The target is an Mrr N-terminal domain-containing protein from Sphingobacteriaceae: MATKEQIKAEIFFSMFKRLHAPVINDIVVVGIVRALLNKKYQYHLDTDEFNTIGDELADAHLFRWNDNGQLALTAEGLAYMTRFK

The starting binder is an antibody Fv, with each chain numbered sequentially: VH: DVQLQESGPSLVKPSQTLSLTCSVTGDLNIFFVASWIRKFPGNRLEYMGYVNYGGDAKYNPSLKSRISITRDTSKNQYYLDLNSVTTEDTATYYCANGSSSYWGQGTLVTVSA VL: DIVLTQSPATLSVTPGNSVSLSCRASQSISRDLHWYQQKSHESPRLLIKFANRLDSGIPSRFSGSGSGTDFTLSINSVETEDFGMYFCQQVESSPHTFGGGTKLEIK

The predicted pose of the binder on its target:
Amino acid sequence: MATKEQIKAEIFFSMFKRLHAPVINDIVVVGIVRALLNKKYQYHLDTDEFNTIGDELADAHLFRWNDNGQLALTAEGLAYMTRFK
Amino acid sequence: DVQLQESGPSLVKPSQTLSLTCSVTGDLNIFFVASWIRKFPGNRLEYMGYVNYGGDAKYNPSLKSRISITRDTSKNQYYLDLNSVTTEDTATYYCANGSSSYWGQGTLVTVSA
Amino acid sequence: DIVLTQSPATLSVTPGNSVSLSCRASQSISRDLHWYQQKSHESPRLLIKFANRLDSGIPSRFSGSGSGTDFTLSINSVETEDFGMYFCQQVESSPHTFGGGTKLEIK
Repeated sequence: MATKEQIKAEIFFSMFKRLHAPVINDIVVVGIVRALLNKKYQYHLDTDEFNTIGDELADAHLFRWNDNGQLALTAEGLAYMTRFK
Repeated sequence: DVQLQESGPSLVKPSQTLSLTCSVTGDLNIFFVASWIRKFPGNRLEYMGYVNYGGDAKYNPSLKSRISITRDTSKNQYYLDLNSVTTEDTATYYCANGSSSYWGQGTLVTVSA
Repeated sequence: DIVLTQSPATLSVTPGNSVSLSCRASQSISRDLHWYQQKSHESPRLLIKFANRLDSGIPSRFSGSGSGTDFTLSINSVETEDFGMYFCQQVESSPHTFGGGTKLEIK
């Protein structure tokens, strides 16, 4: 079982696990997040739950929804990620 | 399951600093954001700004020279300071979480000589 | 600043009828628009986020649509508890401005 806060942490920090140096507008790859949550917590993240948590991360100014419906890293999110990695 | 409650003075004199506290209950983490919003007489809403758990704040440019939003995470308290108030700052002040799914009850602040 | 213009300013409706409330942005805000309800003596209540996503616990008679500059809140079969103020807010760019509101009142 994964808590909402654990899912947020996996979404937010997955950028460092996937990318050497994340930059503004890098996108969250849902398949990678799902694989990480399955491996770590034996948890399946469905699309509705991802969208709900993504909305919360966007409202926290860490991500934004781009024109393709993908969750993209903001300048604020990048600075925050570096601070708490 | 987050609860927010505003507290502070209901009457402030012009030129003084308006100081409000938002007390938050619930388990907060690095993803929490506190926002301040005010409602003027006549039903106009103004987004004032936010502060995140890490202490980064962003302000409405119209208020930027007068506003400070800060926090004390050990107390789960988030603070609004608005300097040099005038009667035009009379409003009901709200705090809300980042998604605006939870709001405090609001506190009316009157600025009057 | 992005200006949000809500229309009409006041909308009178008989319970049971359906209504649509308009919010128009002065420039494209993509889908970065939230809708709120505020009843007398209450705090604002988030209804719809990101143009069309219904917030948890909001009745399905509420729906949102639009993108770019033109946005609509629809209430299918208005109930007596729905009367009050409705505000839109853009969250595309700072400052996250609010519209001037629409008052929904009983006809």

The site is largely helical. Heavy Phe31 lies against target Lys8, Ala9, Phe12, Leu57 and Leu62, while heavy CDR-H2 meets target Glu76, Tyr80 and Arg83. Light CDR-L2 faces target Asp55, Asp59 and Trp65. Binder residues are labelled heavy or light throughout. Every complex here is modeled, and every binding outcome is a prediction drawn from those models.

## Mutant 1

Problem: What does light Glu92Tyr, in CDR-L3, do to the starting design?

Solution: It is predicted to strengthen binding and is carried forward. Neither side chain makes a steady target contact, so contacts do not explain the gain. Removing a negative charge may help against a site rich in aspartates.

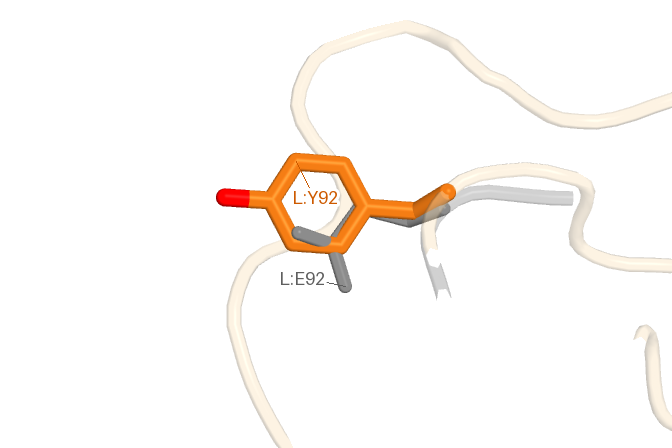
Light Glu92Tyr, with the old side chain gray and the new one orange; target residues, blue in these close-ups, are too distant to appear here. Dashes in these pictures mark polar contacts in a single prediction; only those that persist from model to model count as bonds in the text.

## Mutant 2

Problem: How does light Phe50Tyr, which adds a hydroxyl in CDR-L2, compare with the best design so far?

Solution: Predicted affinity rises, and the edit is kept. The ring still rests on target Asp55, Asp59 and Trp65, though it leaves Ala58. Tyrosine now hydrogen-bonds to target Asp59, while light His34 loses its bond to that residue. Combining packing and hydrogen bonding in one side chain appears to be a favorable trade.

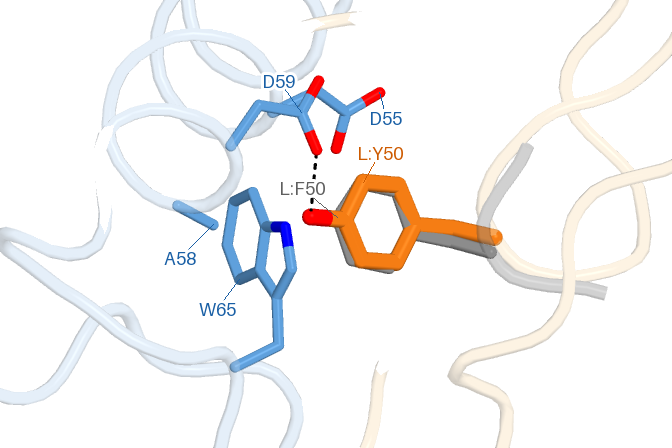
Light Phe50Tyr with target Asp55, Ala58, Asp59 and Trp65.

## Mutant 3

Problem: What follows from heavy Ser99Asn in CDR-H3?

Solution: This mutant underperforms in silico, so serine stays. Both residues lie against target Asp59, leaving the loss unexplained by contacts. The larger amide may fit less comfortably, and it gains no hydrogen bond.

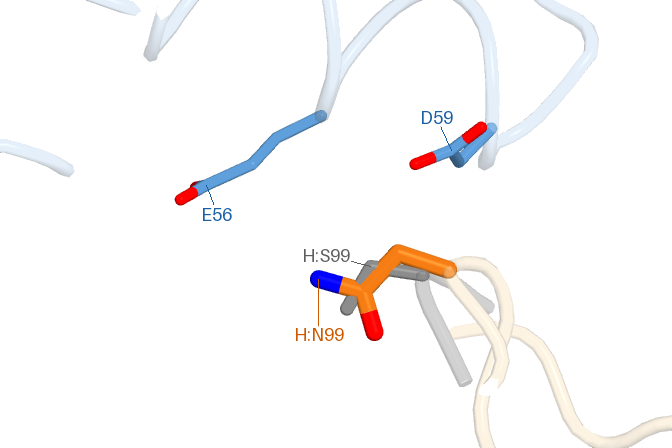
Heavy Ser99Asn with target Glu56 and Asp59.

## Mutant 4

Problem: Light Arg53Lys exchanges one positive residue for another in CDR-L2. What is the effect?

Solution: Predicted affinity holds about level, and the edit is not adopted here. Lysine gives up arginine's contact with target Asn51 but keeps the packing and salt bridge with Asp55. The charge pair seems to matter more than which residue supplies it.

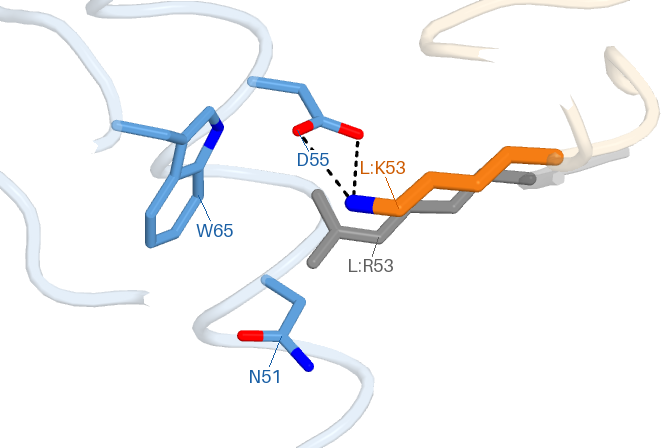
Light Arg53Lys with target Asn51, Asp55 and Trp65.

## Mutant 5

Problem: How does light Tyr50Glu fare?

Solution: It is predicted to weaken binding sharply and is dropped. The mutant cannot be placed reliably on the target. Tyrosine covers target Asp55, Asp59 and Trp65 and bonds to Asp59; glutamate would remove that ring and probably be repelled by both aspartates.

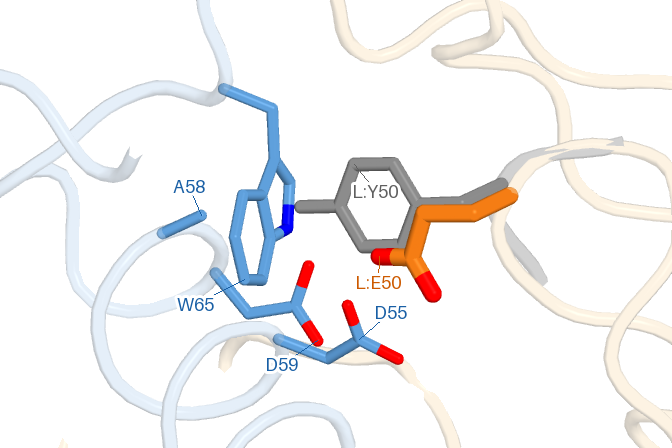
Light Tyr50Glu, laid onto the earlier design's pose, with target Asp55, Ala58, Asp59 and Trp65.

## Mutant 6

Problem: What happens with heavy Gly54Arg in CDR-H2?

Solution: Predicted affinity falls steeply, and glycine is retained. Its backbone hydrogen-bonds to target Tyr80 and Arg83, whereas arginine loses those bonds and brings a like charge close to Arg83. The binder shifts, and heavy Ile30 parts from target Phe13, Tyr80 and Phe84. New contacts, including a bond from heavy Asn52 to target Glu76, do not compensate. Both bulk and repulsion are plausible causes.

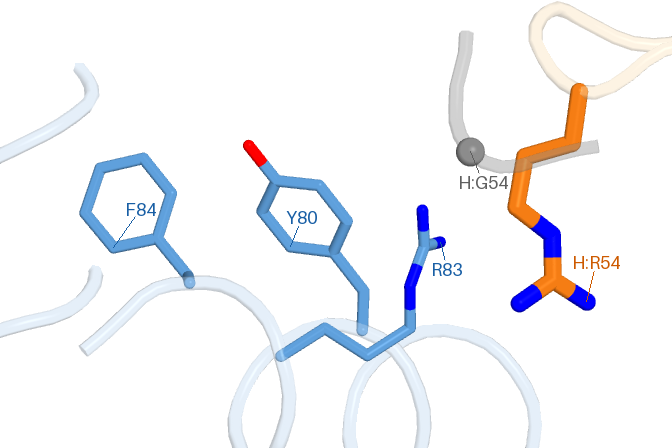
Heavy Gly54Arg with target Tyr80, Arg83 and Phe84.

## Mutant 7

Problem: Heavy Phe31Val puts a smaller hydrophobic residue in CDR-H1. How does it compare?

Solution: It underperforms badly in silico and is discarded. No dependable binding arrangement emerges. Phenylalanine nestles among target Lys8, Ala9, Phe12, Leu57 and Leu62, and valine is probably too short to fill this mostly nonpolar pocket.

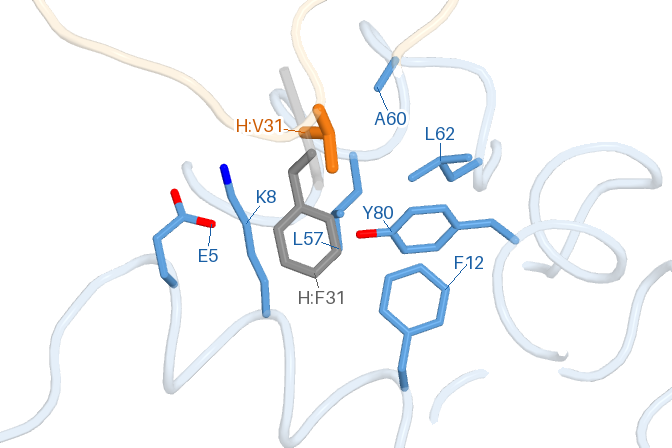
Heavy Phe31Val with target Glu5, Lys8, Phe12, Leu57, Ala60, Leu62 and Tyr80.

## Mutant 8

Problem: What does light Tyr50Arg do?

Solution: Predicted binding is essentially unchanged, so tyrosine remains. Arginine still lies on target Trp65 and replaces the ring's contacts with Asp55 and Asp59 by salt bridges. Taken with the glutamate mutant, this suggests that the acidic patch accepts either an aromatic or a positive partner but resists a negative one.

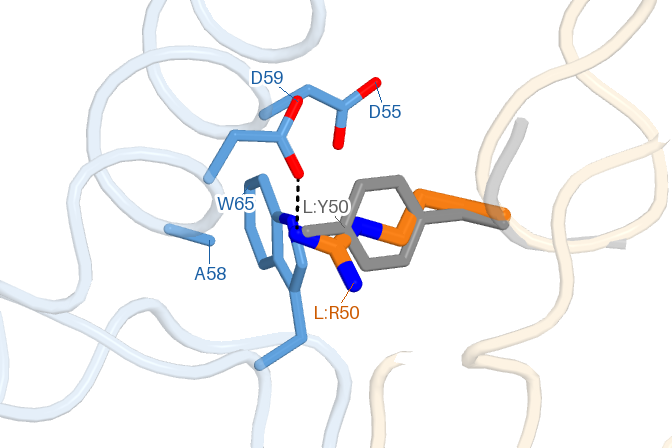
Light Tyr50Arg with target Asp55, Ala58, Asp59 and Trp65.

## Mutant 9

Problem: How does heavy Gly98Lys, in CDR-H3, affect the design?

Solution: Predicted affinity drops heavily, and the edit is set aside. Glycine only grazes target Asp59. Lysine packs against it and hydrogen-bonds to its backbone and to target His61, while light Tyr50 also gains a bond to the Asp59 backbone. These added contacts do not account for the loss; a long side chain may strain the loop.

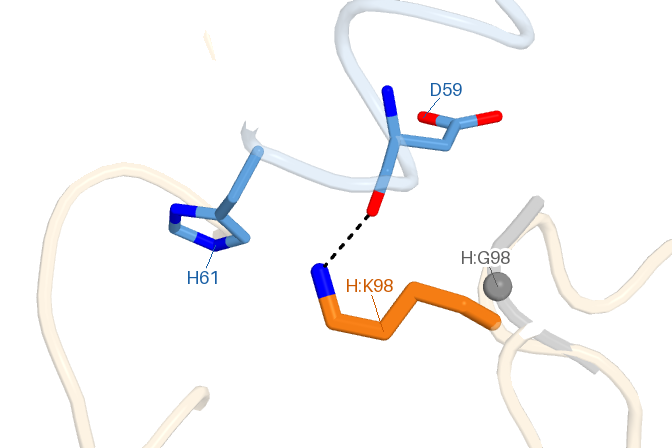
Heavy Gly98Lys with target Asp59 and His61.

## Mutant 10

Problem: What about heavy Gly98His at the same position?

Solution: This too is predicted to weaken binding greatly, and glycine stays. Histidine presses against target Asp59 and Ala60, where glycine makes only glancing contact with Asp59. Similar losses from two chemically different large residues point to limited room.

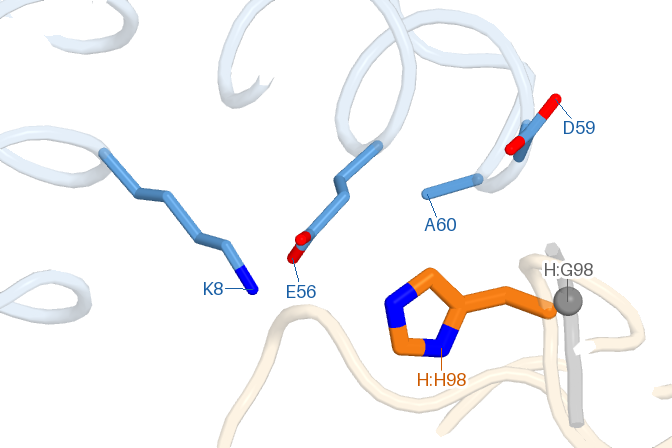
Heavy Gly98His with target Lys8, Glu56, Asp59 and Ala60.

## Mutant 11

Problem: What comes of heavy Ile30Trp/Gly55Gln, in CDR-H1 and CDR-H2?

Solution: The pair underperforms by a wide margin in silico and is not kept. The modeled complex is too uncertain to read. Beforehand, heavy Ile30 packs against target Phe13 and Phe84 and bonds through its backbone to Tyr80, while heavy Gly55 just brushes target Arg83. Either enlargement could crowd this helix, and their effects cannot be separated.

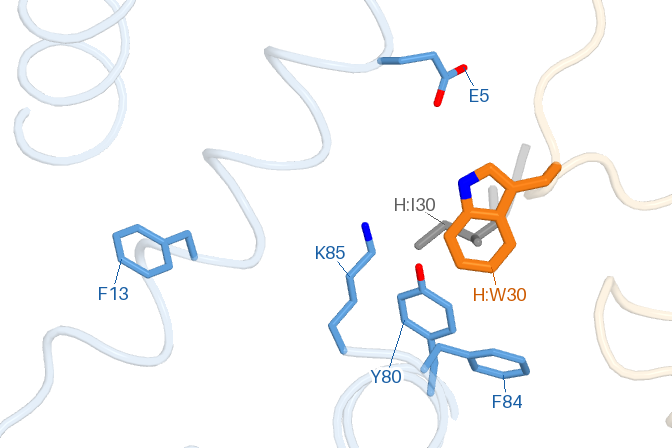
Heavy Ile30Trp with target Glu5, Phe13, Tyr80, Phe84 and Lys85.

## Mutant 12

Problem: Heavy Asp56Asn removes a charge from CDR-H2. What results?

Solution: Predicted affinity falls, so aspartate is retained. Its salt bridge with target Arg83 becomes a hydrogen bond. New bonds from heavy Tyr50 to target Glu76 and from light Arg53 to the target Asn51 backbone do not make up the difference. Since the two side chains are similar in shape, charge is the likely reason.

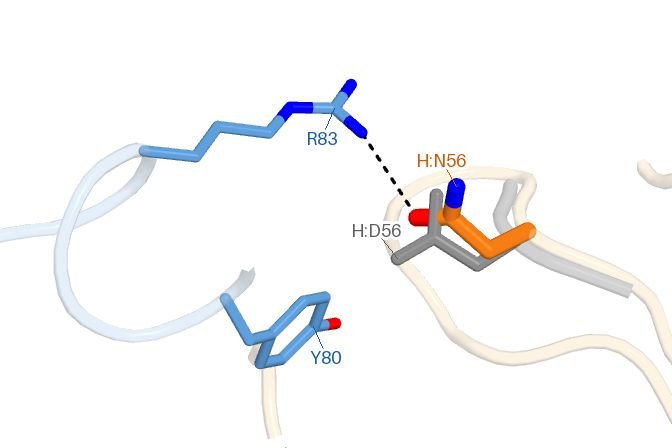
Heavy Asp56Asn with target Tyr80 and Arg83.

## Mutant 13

Problem: How does heavy Phe31Tyr/light Arg31Ser, editing each chain's first CDR, perform?

Solution: It is predicted to weaken binding severely, and neither edit survives. Heavy Tyr31 leaves target Ala9, Phe12 and Leu57, reaching Ala60 and hydrogen-bonding to Tyr80. The binder moves, pulling heavy Ile30 off target Phe13, Tyr80 and Phe84. Light Ser31 bonds to target Asp67, whereas arginine merely skims Trp65. A hydroxyl may suit the nonpolar pocket poorly, but neither edit is tested alone.

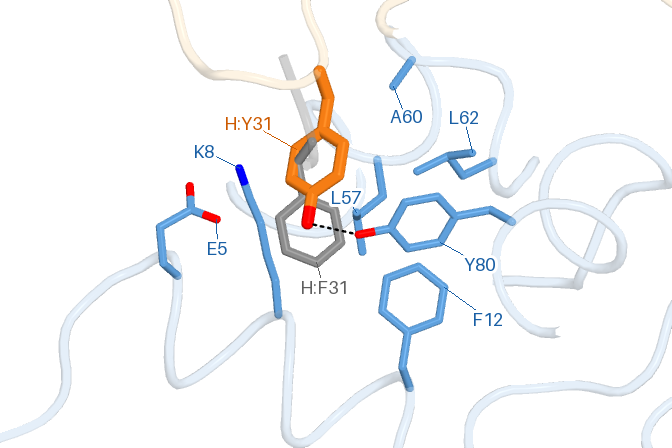
Heavy Phe31Tyr with target Glu5, Lys8, Phe12, Leu57, Ala60, Leu62 and Tyr80.

## Mutant 14

Problem: What is the effect of heavy Gly54Ser/light Ser30Gly?

Solution: The mutant underperforms in silico and is passed over. Heavy Ser54 touches target Tyr80 and Arg83 but lacks glycine's backbone bonds to them. Light Gly30 loses serine's faint contact with target Asp67. The missing bonds, also lost with heavy Arg54, are the likelier cause, though the pairing leaves this open.

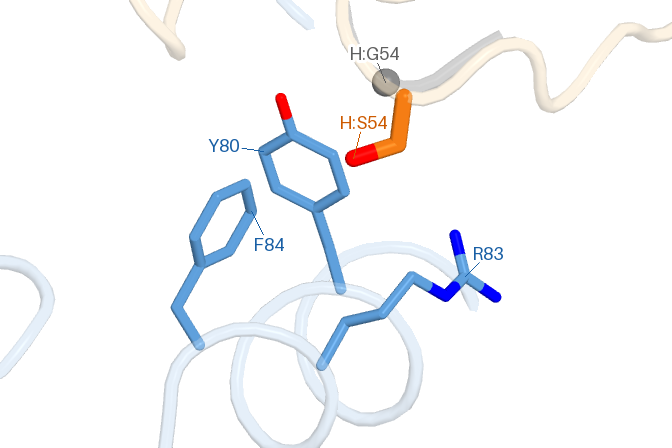
Heavy Gly54Ser with target Tyr80, Arg83 and Phe84.

## Mutant 15

Problem: How does light Asp32Asn/Arg53Lys, in CDR-L1 and CDR-L2, compare?

Solution: It outperforms the best design so far in silico, and both edits are carried forward. Light Asn32 hydrogen-bonds to the target Trp65 backbone, where aspartate has no steady contact. Light Lys53 keeps the salt bridge to target Asp55 but not arginine's packing. Further bonds join light Ser28 to target Asp67, light Ser30 to the target Asn66 backbone, and light Tyr50 to the target Asp55 backbone. Because light Arg53Lys alone makes little difference, light Asp32Asn probably drives the gain, perhaps letting its loop settle near the acidic surface.

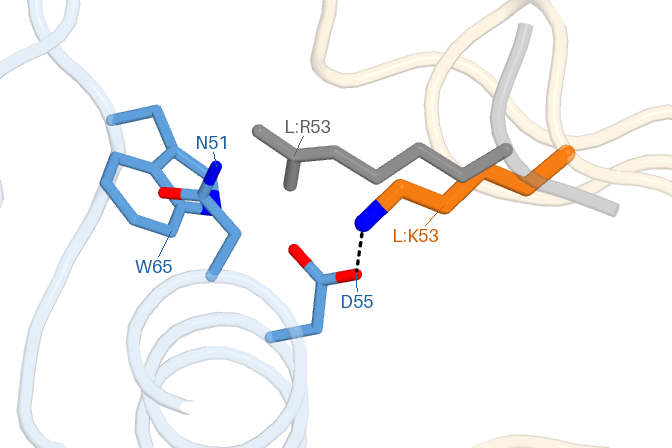
Light Arg53Lys with target Asn51, Asp55 and Trp65.

## Mutant 16

Problem: What does heavy Tyr53Met do in CDR-H2?

Solution: It is predicted to weaken binding, and tyrosine stays. Both residues make only marginal contact with target Tyr80. However, heavy Ile30 loses its packing against target Phe84, and heavy Gly54 loses its backbone bond to target Tyr80. The ring may help by bracing its neighbors.

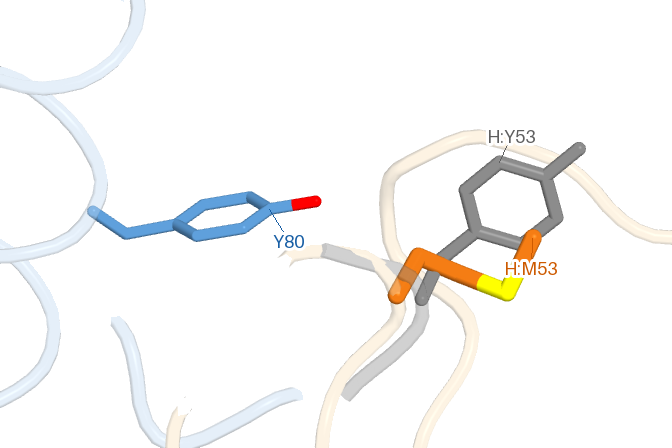
Heavy Tyr53Met with target Tyr80.

## Mutant 17

Problem: What follows from heavy Phe31Asp/light Lys53Val?

Solution: Predicted affinity plunges, and both edits are rejected. Heavy Asp31 forms a salt bridge with target Lys8 but abandons the packing against Phe12, Leu57 and Leu62. Light Val53 loses the salt bridge to target Asp55. Elsewhere, heavy Tyr50 gains a bond to target Glu76, while light Tyr92 loses a backbone bond to target Arg64. Emptying the pocket fits the earlier losses at heavy position 31, but either edit may contribute.

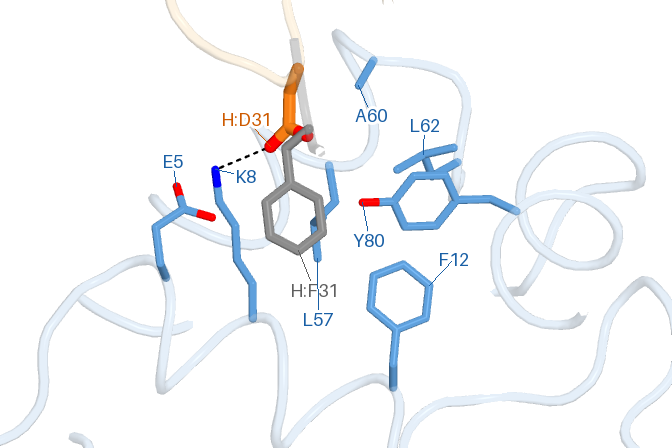
Heavy Phe31Asp with target Glu5, Lys8, Phe12, Leu57, Ala60, Leu62 and Tyr80.

## Mutant 18

Problem: How does heavy Gly98Pro/light Ser30Ala fare?

Solution: It performs about equally in silico and is not adopted. Heavy Pro98 sits against target Asp59, which glycine hardly reaches. Light Ala30 exchanges serine's bond to the target Asn66 backbone for packing against Asn66 and Asp67. Compact proline seems to fit where lysine and histidine do not, although the two edits could offset each other.

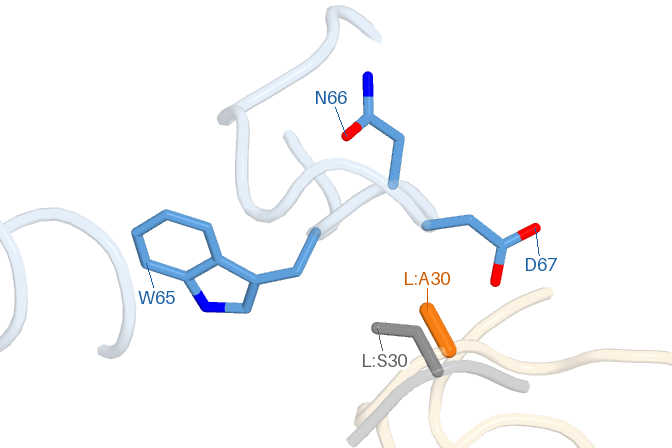
Light Ser30Ala with target Trp65, Asn66 and Asp67.

## The resulting design

The best design overall is mutant 15, carrying light Asp32Asn/Phe50Tyr/Arg53Lys/Glu92Tyr and an unchanged heavy chain. It is predicted to bind far more strongly than the start, with a confidently modeled interface.

Its sequence is: VH: DVQLQESGPSLVKPSQTLSLTCSVTGDLNIFFVASWIRKFPGNRLEYMGYVNYGGDAKYNPSLKSRISITRDTSKNQYYLDLNSVTTEDTATYYCANGSSSYWGQGTLVTVSA VL: DIVLTQSPATLSVTPGNSVSLSCRASQSISRNLHWYQQKSHESPRLLIKYANKLDSGIPSRFSGSGSGTDFTLSINSVETEDFGMYFCQQVYSSPHTFGGGTKLEIK

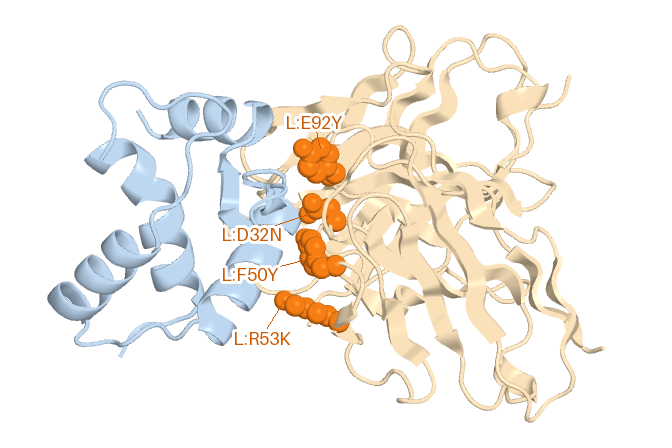
The final complex, with the target pale blue, the binder pale orange and side chains that differ from the start as orange spheres.

## What this target wants

On the heavy chain, the predictions favor Phe31 in the pocket formed by target Lys8, Phe12, Leu57 and Leu62. Every mutant replacing it with a smaller, more polar or charged residue does much worse in silico. Along the target helix bearing Tyr80, Arg83 and Phe84, they favor heavy Ile30 for packing, heavy Gly54 for backbone bonds, heavy Asp56 for its negative charge and heavy Tyr53 as a likely support. Heavy positions 98 and 99, beside target Asp59, appear best kept compact.

On the light chain, the predictions favor tyrosine or arginine at position 50, facing target Asp55, Asp59 and Trp65, and lysine or arginine at position 53 to pair with Asp55. Neutral light Asn32 and Tyr92 are favored over the original acids, and in the final model they bond to the target strand at Trp65 and Arg64, respectively.

The changes to avoid, by these predictions, are negative charge facing the target's aspartates, positive bulk beside its Arg83, and long or bulky side chains at heavy position 98, even when they add contacts.